Student: The target is an SCP-2 sterol transfer family protein from a Lachnospiraceae bacterium, possibly just one domain: MTYKEIVDRVREVFEYADARNIFEHIAIQVNITGEGAGIMYIEIAQRQVSVEPYDYYDRDGLITIDSRVLMDICDKKYTLRHAYKQGLLTYQGNERKFMACLNNITLPSNF

The starting design is a 68-residue minibinder: QARKRAPAVREIEAALRALLEELKNAGEAGQRRIAQAMNRELKKLPDTPEGAELRREVRREQRELLEQ

A model of the two together, with the target as the first chain:
Amino acid sequence: MTYKEIVDRVREVFEYADARNIFEHIAIQVNITGEGAGIMYIEIAQRQVSVEPYDYYDRDGLITIDSRVLMDICDKKYTLRHAYKQGLLTYQGNERKFMACLNNITLPSNF
Amino acid sequence: QARKRAPAVREIEAALRALLEELKNAGEAGQRRIAQAMNRELKKLPDTPEGAELRREVRREQRELLEQ
């Protein structure tokens, strides 16, 4: 998959995710490795999820993730939480805000 | 009835509109700087229906200008 296709897929899934239990601003930069490598960010604000193909200077944290793992999460083969616990991605930054994402973002059921 | 709310939201909206205008004529380096300035302004929005609506509108317009 190309970087653009990866961004489009992440938008398709995460921008329709349920984040209604996140009451704060969270910005996580995502560094995609492997095929289609690039940078994007995921932002939660006013319980809305935005995915943009840019860096976020004042971000809360940074995920580093292989494109295949990211697509597996989008395809609901396993959760973001499971991937993190299994060491399939790394995170650095604000831990509490990351845990809020892991615990309170629900991906749409029909993709 | 409460006073007209959100003079701060109107100020944030005005700043965002000015940044969207700048974005129309910016090159790639300018686009990155403007995008970061827009992120800072959007972060100021209150957690209200009005703030949420403005955020959606601005992000839609930003994408139209940058990605077609």
């Amino acid at each position: 998959m190309t970087y653009k296709e990866i961004v489009d897929r992440v938008r398709e899934v995460f921008e329709y995710a349920d984040a209604r239990n996140i009451f704060e601003h969270i910005a996580i930069q995502v560094n995609i490795t492997g095929e289609g490598a690039g940078i994007m960010y995921i932002e939660i604000a006013q319980r809305q999820v935005s995915v943009e193909p840019y860096d976020y200077y004042d971000r809360d944290g940074l995920i580093t993730i292989d494109s295949r793992v990211l697509m597996d999460i989008c395809d609901k083969k396993y959760t973001l939480r499971h991937a993190y616990k299994q060491g399939l991605l790394t995170y650095q930054g604000n831990e509490r805000k990351f845990m809020a994402c892991l615990n309170n973002i629900t991906l749409p059921s029909n993709f | 009835q409460a006073r007209k709310r959100a003079p701060a939201v109107r100020e944030i909206e005005a700043a965002l509109r000015a940044l969207l205008e700048e974005l129309k004529n910016a090159g790639e380096a300018g686009q990155r700087r403007i995008a970061q300035a827009m992120n800072r302004e959007l972060k100021k929005l209150p957690d209200t229906p009005e703030g949420a609506e403005l955020r959606r509108e601005v992000r839609r317009e930003q994408r139209e200008l940058l990605e077609q």

Where does it sit?

Tutor: Its second and third helices cover target strands bearing Tyr41, Glu43 and Glu52, nearby loops including Gln46 and Pro53 through Asp58, and the helical residues Arg11 and Glu15. All structures and binding effects here are computed, not measured. Each trial edits the baseline, the best binder so far.

Student: Trial 1 makes Q36R and L45M. Binder Gln36, in helix 2, hydrogen-bonds to the backbone of target Asp55 and Tyr57; loop residue Leu45 bonds through its backbone to target Gln46.

Tutor: Computed binding goes down sharply. Met45 keeps its bond and adds packing, but Arg36 merely rests on target Tyr57. Losing glutamine's hydrogen bonds is the likely cost.

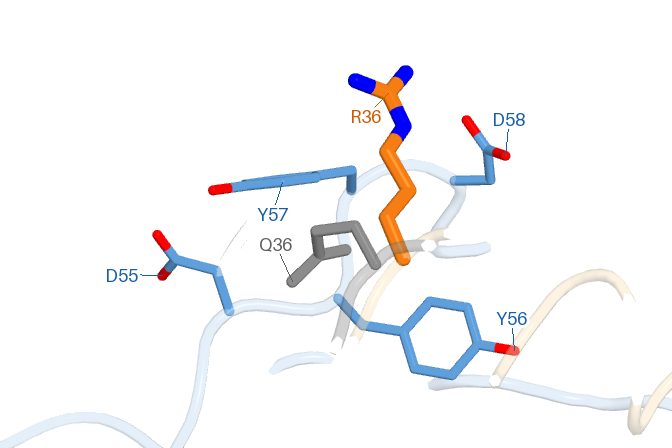
Q36R beside target Asp55 to Asp58, with old side chains gray, new ones orange and target residues blue. Throughout, dashed lines are the polar contacts of just the one model drawn; a bond that most other predictions lack is treated as absent in the text.

Student: What about Q31R with E67Y? Binder Gln31 has no steady contact, while Glu67, near the chain's end, salt-bridges target Arg11 and hydrogen-bonds to Tyr54.

Tutor: Computed binding goes far down. Tyr67 packs on target Arg11 and Pro53, which probably cannot replace a charge pair. Binder Leu45 also loses its backbone bond.

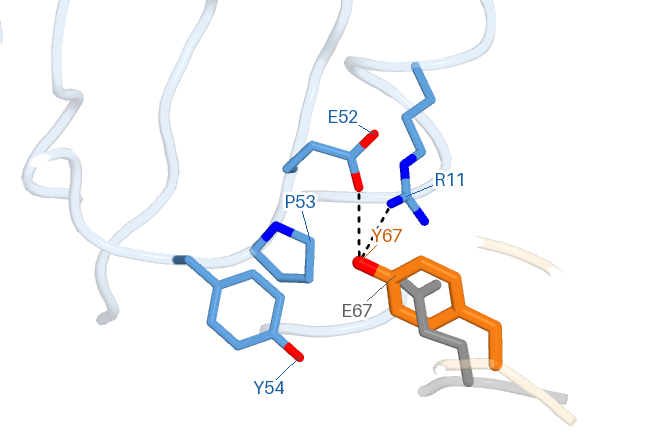
E67Y with target Arg11, Glu52, Pro53 and Tyr54.

Student: Trial 3 pairs K43E and R56G. Binder Lys43 lies against target His25, and Arg56, in helix 3, against target Gln48.

Tutor: Down goes computed binding, by a lot. Glu43 of the binder gains a hydrogen bond to target Tyr56, but Gly56 loses contact and may loosen its helix.

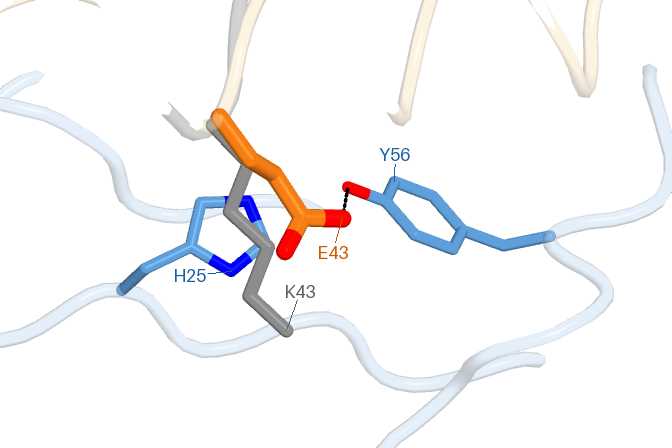
K43E with target His25 and Tyr56.

Student: And L45K with R63I? Binder Arg63, in helix 3, salt-bridges target Glu15 and Glu52 and bonds to Val51's backbone.

Tutor: Computed binding goes down steeply, with no reliable placement of the binder. Isoleucine can form none of those polar links, though Lys45 may share the blame.

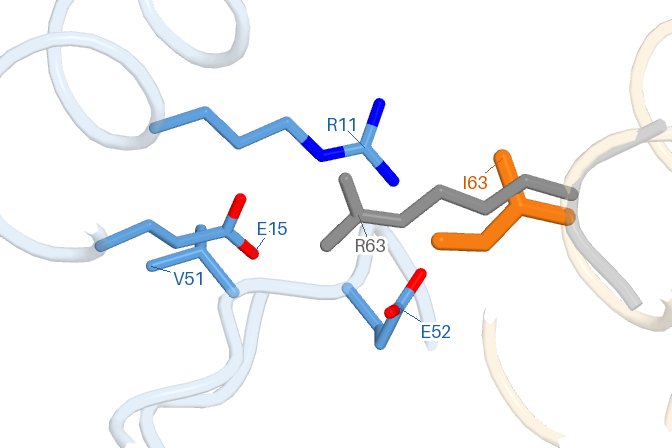
R63I overlaid on the earlier pose, with target Arg11, Glu15, Val51 and Glu52.

Student: Next come N39M and D47Q. Binder Asn39 hydrogen-bonds to target Tyr41, and loop residue Asp47 pairs with target Arg47.

Tutor: The pose becomes uncertain as computed binding goes far down. Removing a polar amide and a matching charge together could explain it.

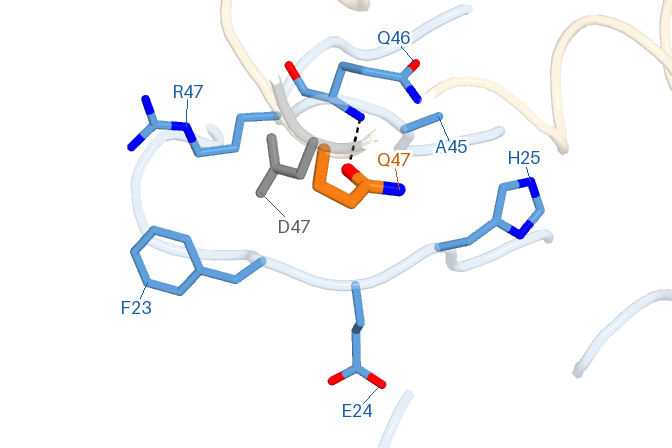
D47Q near target His25, Gln46 and Arg47.

Student: Trial 6 brings R32Y and R55E. Binder Arg32 salt-bridges target Asp55, and Arg55 does the same with target Glu43.

Tutor: Computed binding goes down heavily, leaving no trustworthy pose. Neither replacement can keep its bridge, and Glu55 would presumably repel target Glu43.

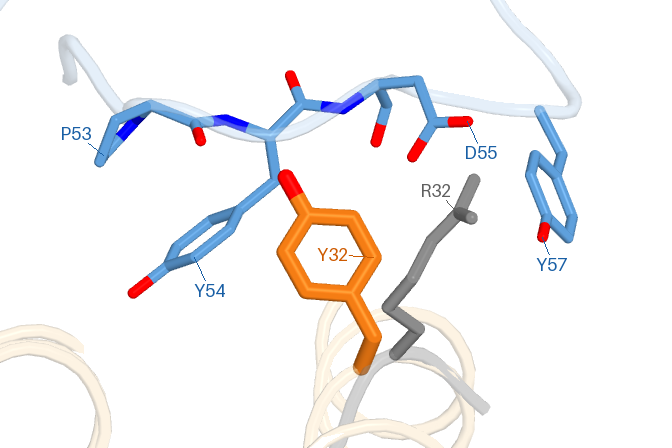
R32Y overlaid on the earlier pose, near target Asp55 and Tyr57.

Student: How do L66V and E67K fare? Binder Leu66 packs on target Tyr54, next to Glu67's bridge to target Arg11.

Tutor: Computed binding goes down, despite new contacts from binder Ala35 and Gln36. Val66 only grazes target Tyr54, and Lys67 holds nothing, plausibly because target Arg11 shares its charge.

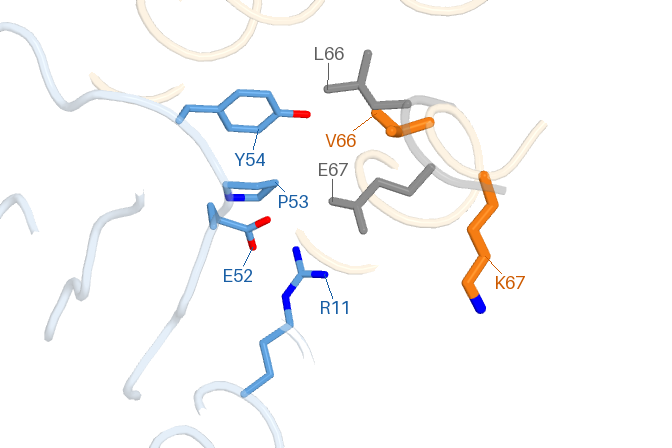
L66V and E67K with target Arg11, Glu52, Pro53 and Tyr54.

Student: Then R40M and E67P? Binder Arg40 just brushes target Asp58, and Glu67 has its bridge.

Tutor: This sends computed binding well down. Met40 has no steady partner and Pro67 hardly reaches target Tyr54. The missing salt bridge is again a suspect.

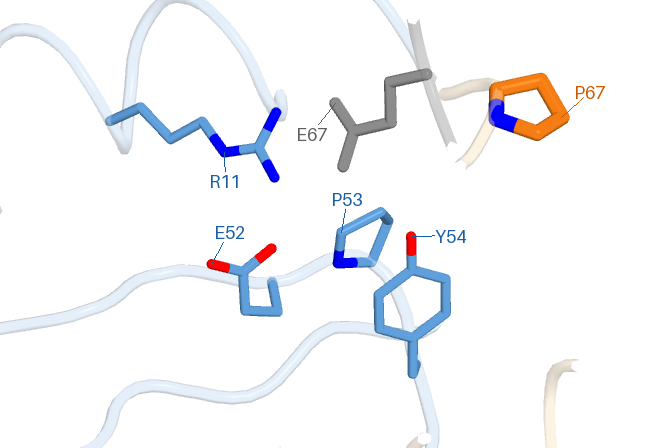
E67P with target Arg11, Glu52, Pro53 and Tyr54.

Student: Trial 9 combines R33E and G51A. Binder Arg33, in helix 2, lacks steady contact; Gly51, in helix 3, grazes target Gln46.

Tutor: Computed binding goes up, and both edits join the baseline. Contacts at those positions are unchanged, so they don't explain it. Alanine may steady the helix, but neither edit is tested alone.

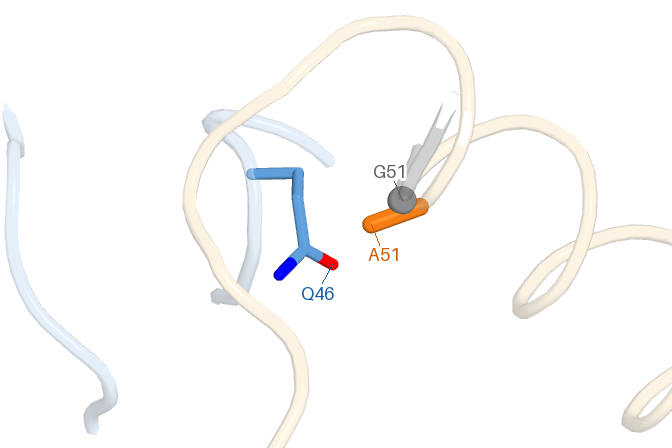
G51A beside target Gln46.

Student: From that baseline, what of R32K and Q62G? Binder Arg32 pairs with target Asp55, while Gln62 has no regular partner.

Tutor: Computed binding goes down a long way, even though binder Arg59 gains a bridge to target Glu52. Lys32 loses its contact, perhaps lacking arginine's reach, and glycine may weaken helix 3.

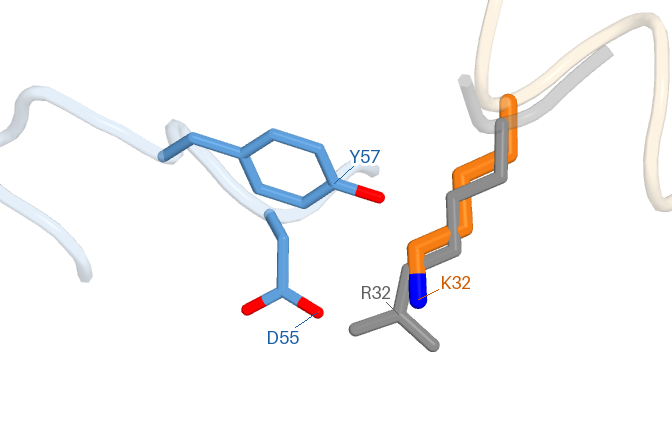
R32K with target Asp55 and Tyr57.

Student: Now A51V and E67P. Binder Ala51 skims target Gln46; Glu67 bridges target Arg11 and here packs on Pro53.

Tutor: By a wide margin, computed binding goes down. Val51 packs on target Gln46, but binder Ala52 stops doing so. Pro67 loses contact, and that forfeited bridge probably matters.

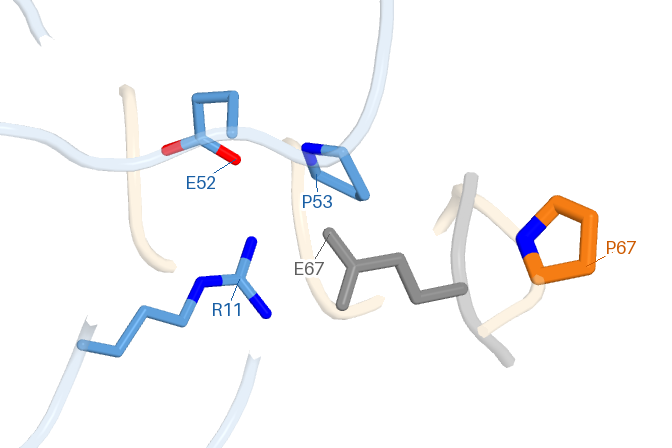
E67P with target Arg11, Glu52 and Pro53.

Student: Trial 12 has R59L and E67K. Besides Glu67's bridge, that involves binder Arg59, which hydrogen-bonds to target Tyr41 and salt-bridges Glu43.

Tutor: Computed binding goes down greatly. Leu59 only brushes target Ser50 and Glu52, and Lys67 has no lasting contact. Leucine seems poorly suited to this acidic surface.

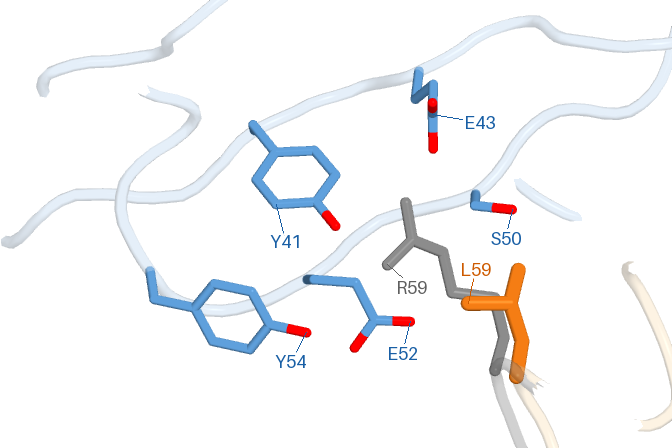
R59L with target Tyr41, Glu43, Ser50, Glu52 and Tyr54.

Student: What happens with K43L and Q62M? Binder Lys43 rests on target His25, and Gln62 is free.

Tutor: They bring computed binding down. Leu43 keeps that packing and Met62 grazes target Tyr54, but binder Asn39 loses its hydrogen bond to target Tyr41, a possible cause.

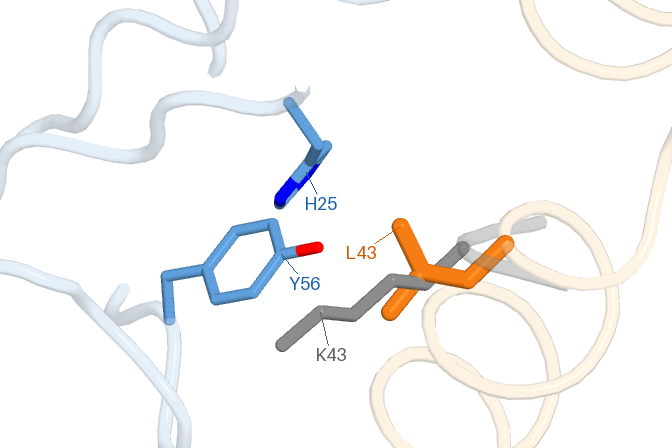
K43L with target His25 and Tyr56.

Student: And R17A with R63H? Binder Arg17, in helix 1, has no steady contact; Arg63 bridges target Glu15 and Glu52.

Tutor: Computed binding goes down markedly. His63 hydrogen-bonds to target Arg11 and Glu52, but both bridges vanish, as does binder Glu67's. Histidine is probably too short and too weakly charged.

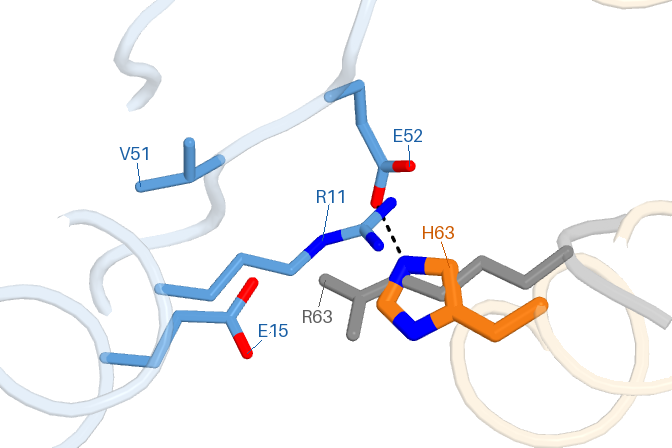
R63H with target Arg11, Glu15, Val51 and Glu52.

Student: Trial 15 makes L45K and R59Q. Binder Leu45 now only skims target Gln46, and Arg59 holds target Tyr41 and Glu43.

Tutor: No dependable pose emerges, and computed binding goes far down. Neutral glutamine cannot keep the salt bridge, although Lys45 also appeared in an earlier unsettled design.

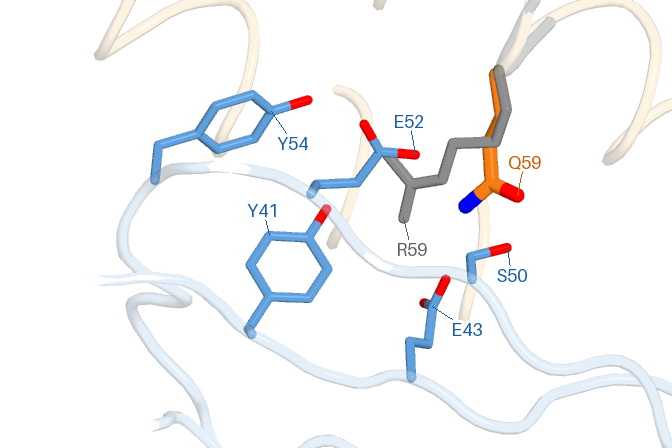
R59Q overlaid on the earlier pose, near target Tyr41, Glu43 and Glu52.

Student: How about K43E and R56N? Binder Lys43 touches target His25, and Arg56 both packs on and hydrogen-bonds to target Gln48.

Tutor: Computed binding goes down drastically, with the placement uncertain. Asparagine may fall short of target Gln48, and extra negative charge may suit this acidic target badly.

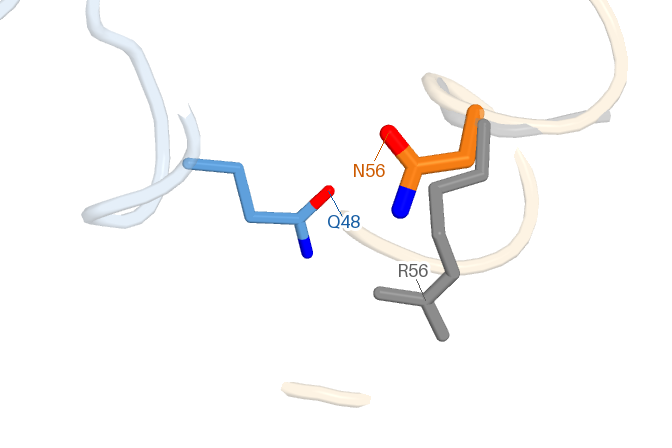
R56N overlaid on the earlier pose, beside target Gln48.

Student: Next are R63H and L66K, replacing the binder arginine that bridges target Glu15 and Glu52 and the leucine on target Tyr54.

Tutor: The pair drives computed binding far down. Lys66 packs on target Pro53 and Tyr54, but His63 keeps only target Arg11, and binder Glu67 switches to target Lys4. Losing the arginine's network is the likely reason.

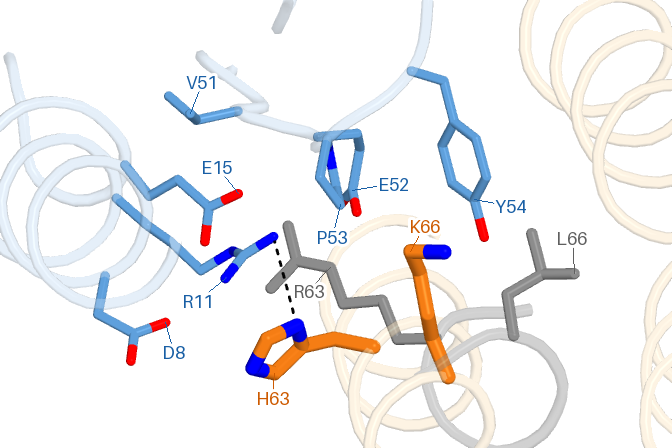
R63H and L66K near target Arg11, Glu15, Glu52, Pro53 and Tyr54.

Student: What about K43Y with L45N? Binder Lys43 packs on target His25, and Leu45 grazes target Gln46.

Tutor: Computed binding goes down severely, without a convincing pose. Such modest original contacts don't explain that; the edits may disturb the end of helix 2 and its loop.

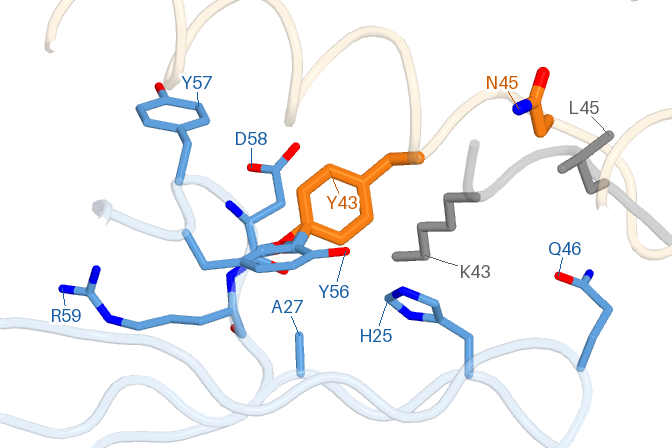
K43Y and L45N near target His25, Gln46 and Tyr56.

Student: Trial 19 pairs R55Y and L66T. Binder Arg55 bridges target Glu43, packs on Ala45 and hydrogen-bonds to Gln46; Leu66 lies on target Tyr54.

Tutor: Computed binding goes up, so both edits are kept. Tyr55 hydrogen-bonds to target Glu43 and packs across it, Ala45, Gln46, Gln48 and Ser50. Thr66 scarcely meets target Tyr54, but binder Ala35 now packs there, and Arg32 on target Tyr57. The ring's broad coverage plausibly outweighs the lost bridge, though neither edit is isolated.

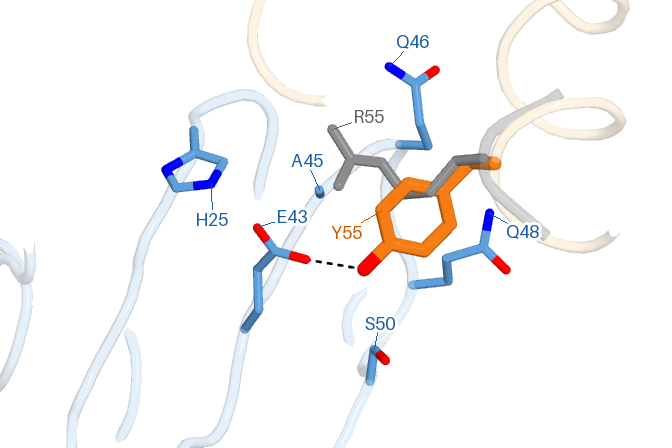
R55Y with target His25, Glu43, Ala45, Gln46, Gln48 and Ser50.

Student: Which design is best overall?

Tutor: That one, carrying R33E, G51A, R55Y and L66T, with a confidently predicted interface: QARKRAPAVREIEAALRALLEELKNAGEAGQREIAQAMNRELKKLPDTPEAAELYREVRREQRELTEQ

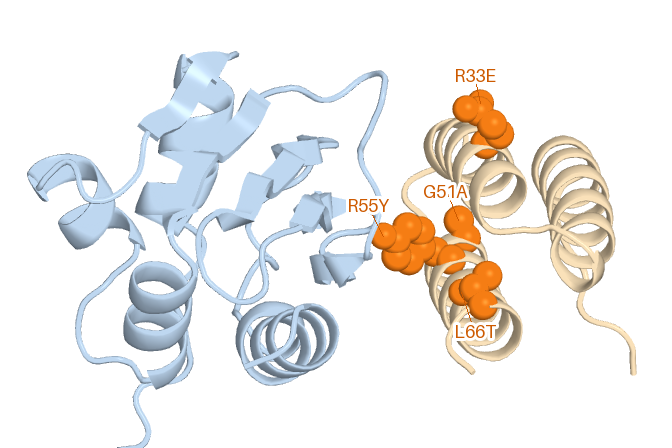
The final complex, target pale blue and binder pale orange, with side chains changed from the start as orange spheres.

Student: So what does this target want?

Tutor: The predictions favor binder arginines facing its acids: Arg32 at target Asp55, Arg59 at Glu43, and Arg63 at Glu15 and Glu52. They favor acids facing its arginines: binder Asp47 at target Arg47, and Glu67 at Arg11. Binder amides Gln36 and Asn39 supply hydrogen bonds to the target's Asp55 to Tyr57 loop and Tyr41, and binder Glu33 ends up bonding to target Tyr57. At binder position 55, a tyrosine that both packs and hydrogen-bonds fits well.

Since edits come in pairs, individual roles remain inferences. Still, the predictions favor keeping binder Lys43, Leu45 and Arg56, and avoiding glycine in helix 3, reversed charges at salt bridges, and shorter or nonpolar replacements for binder Arg32, Arg59 and Arg63.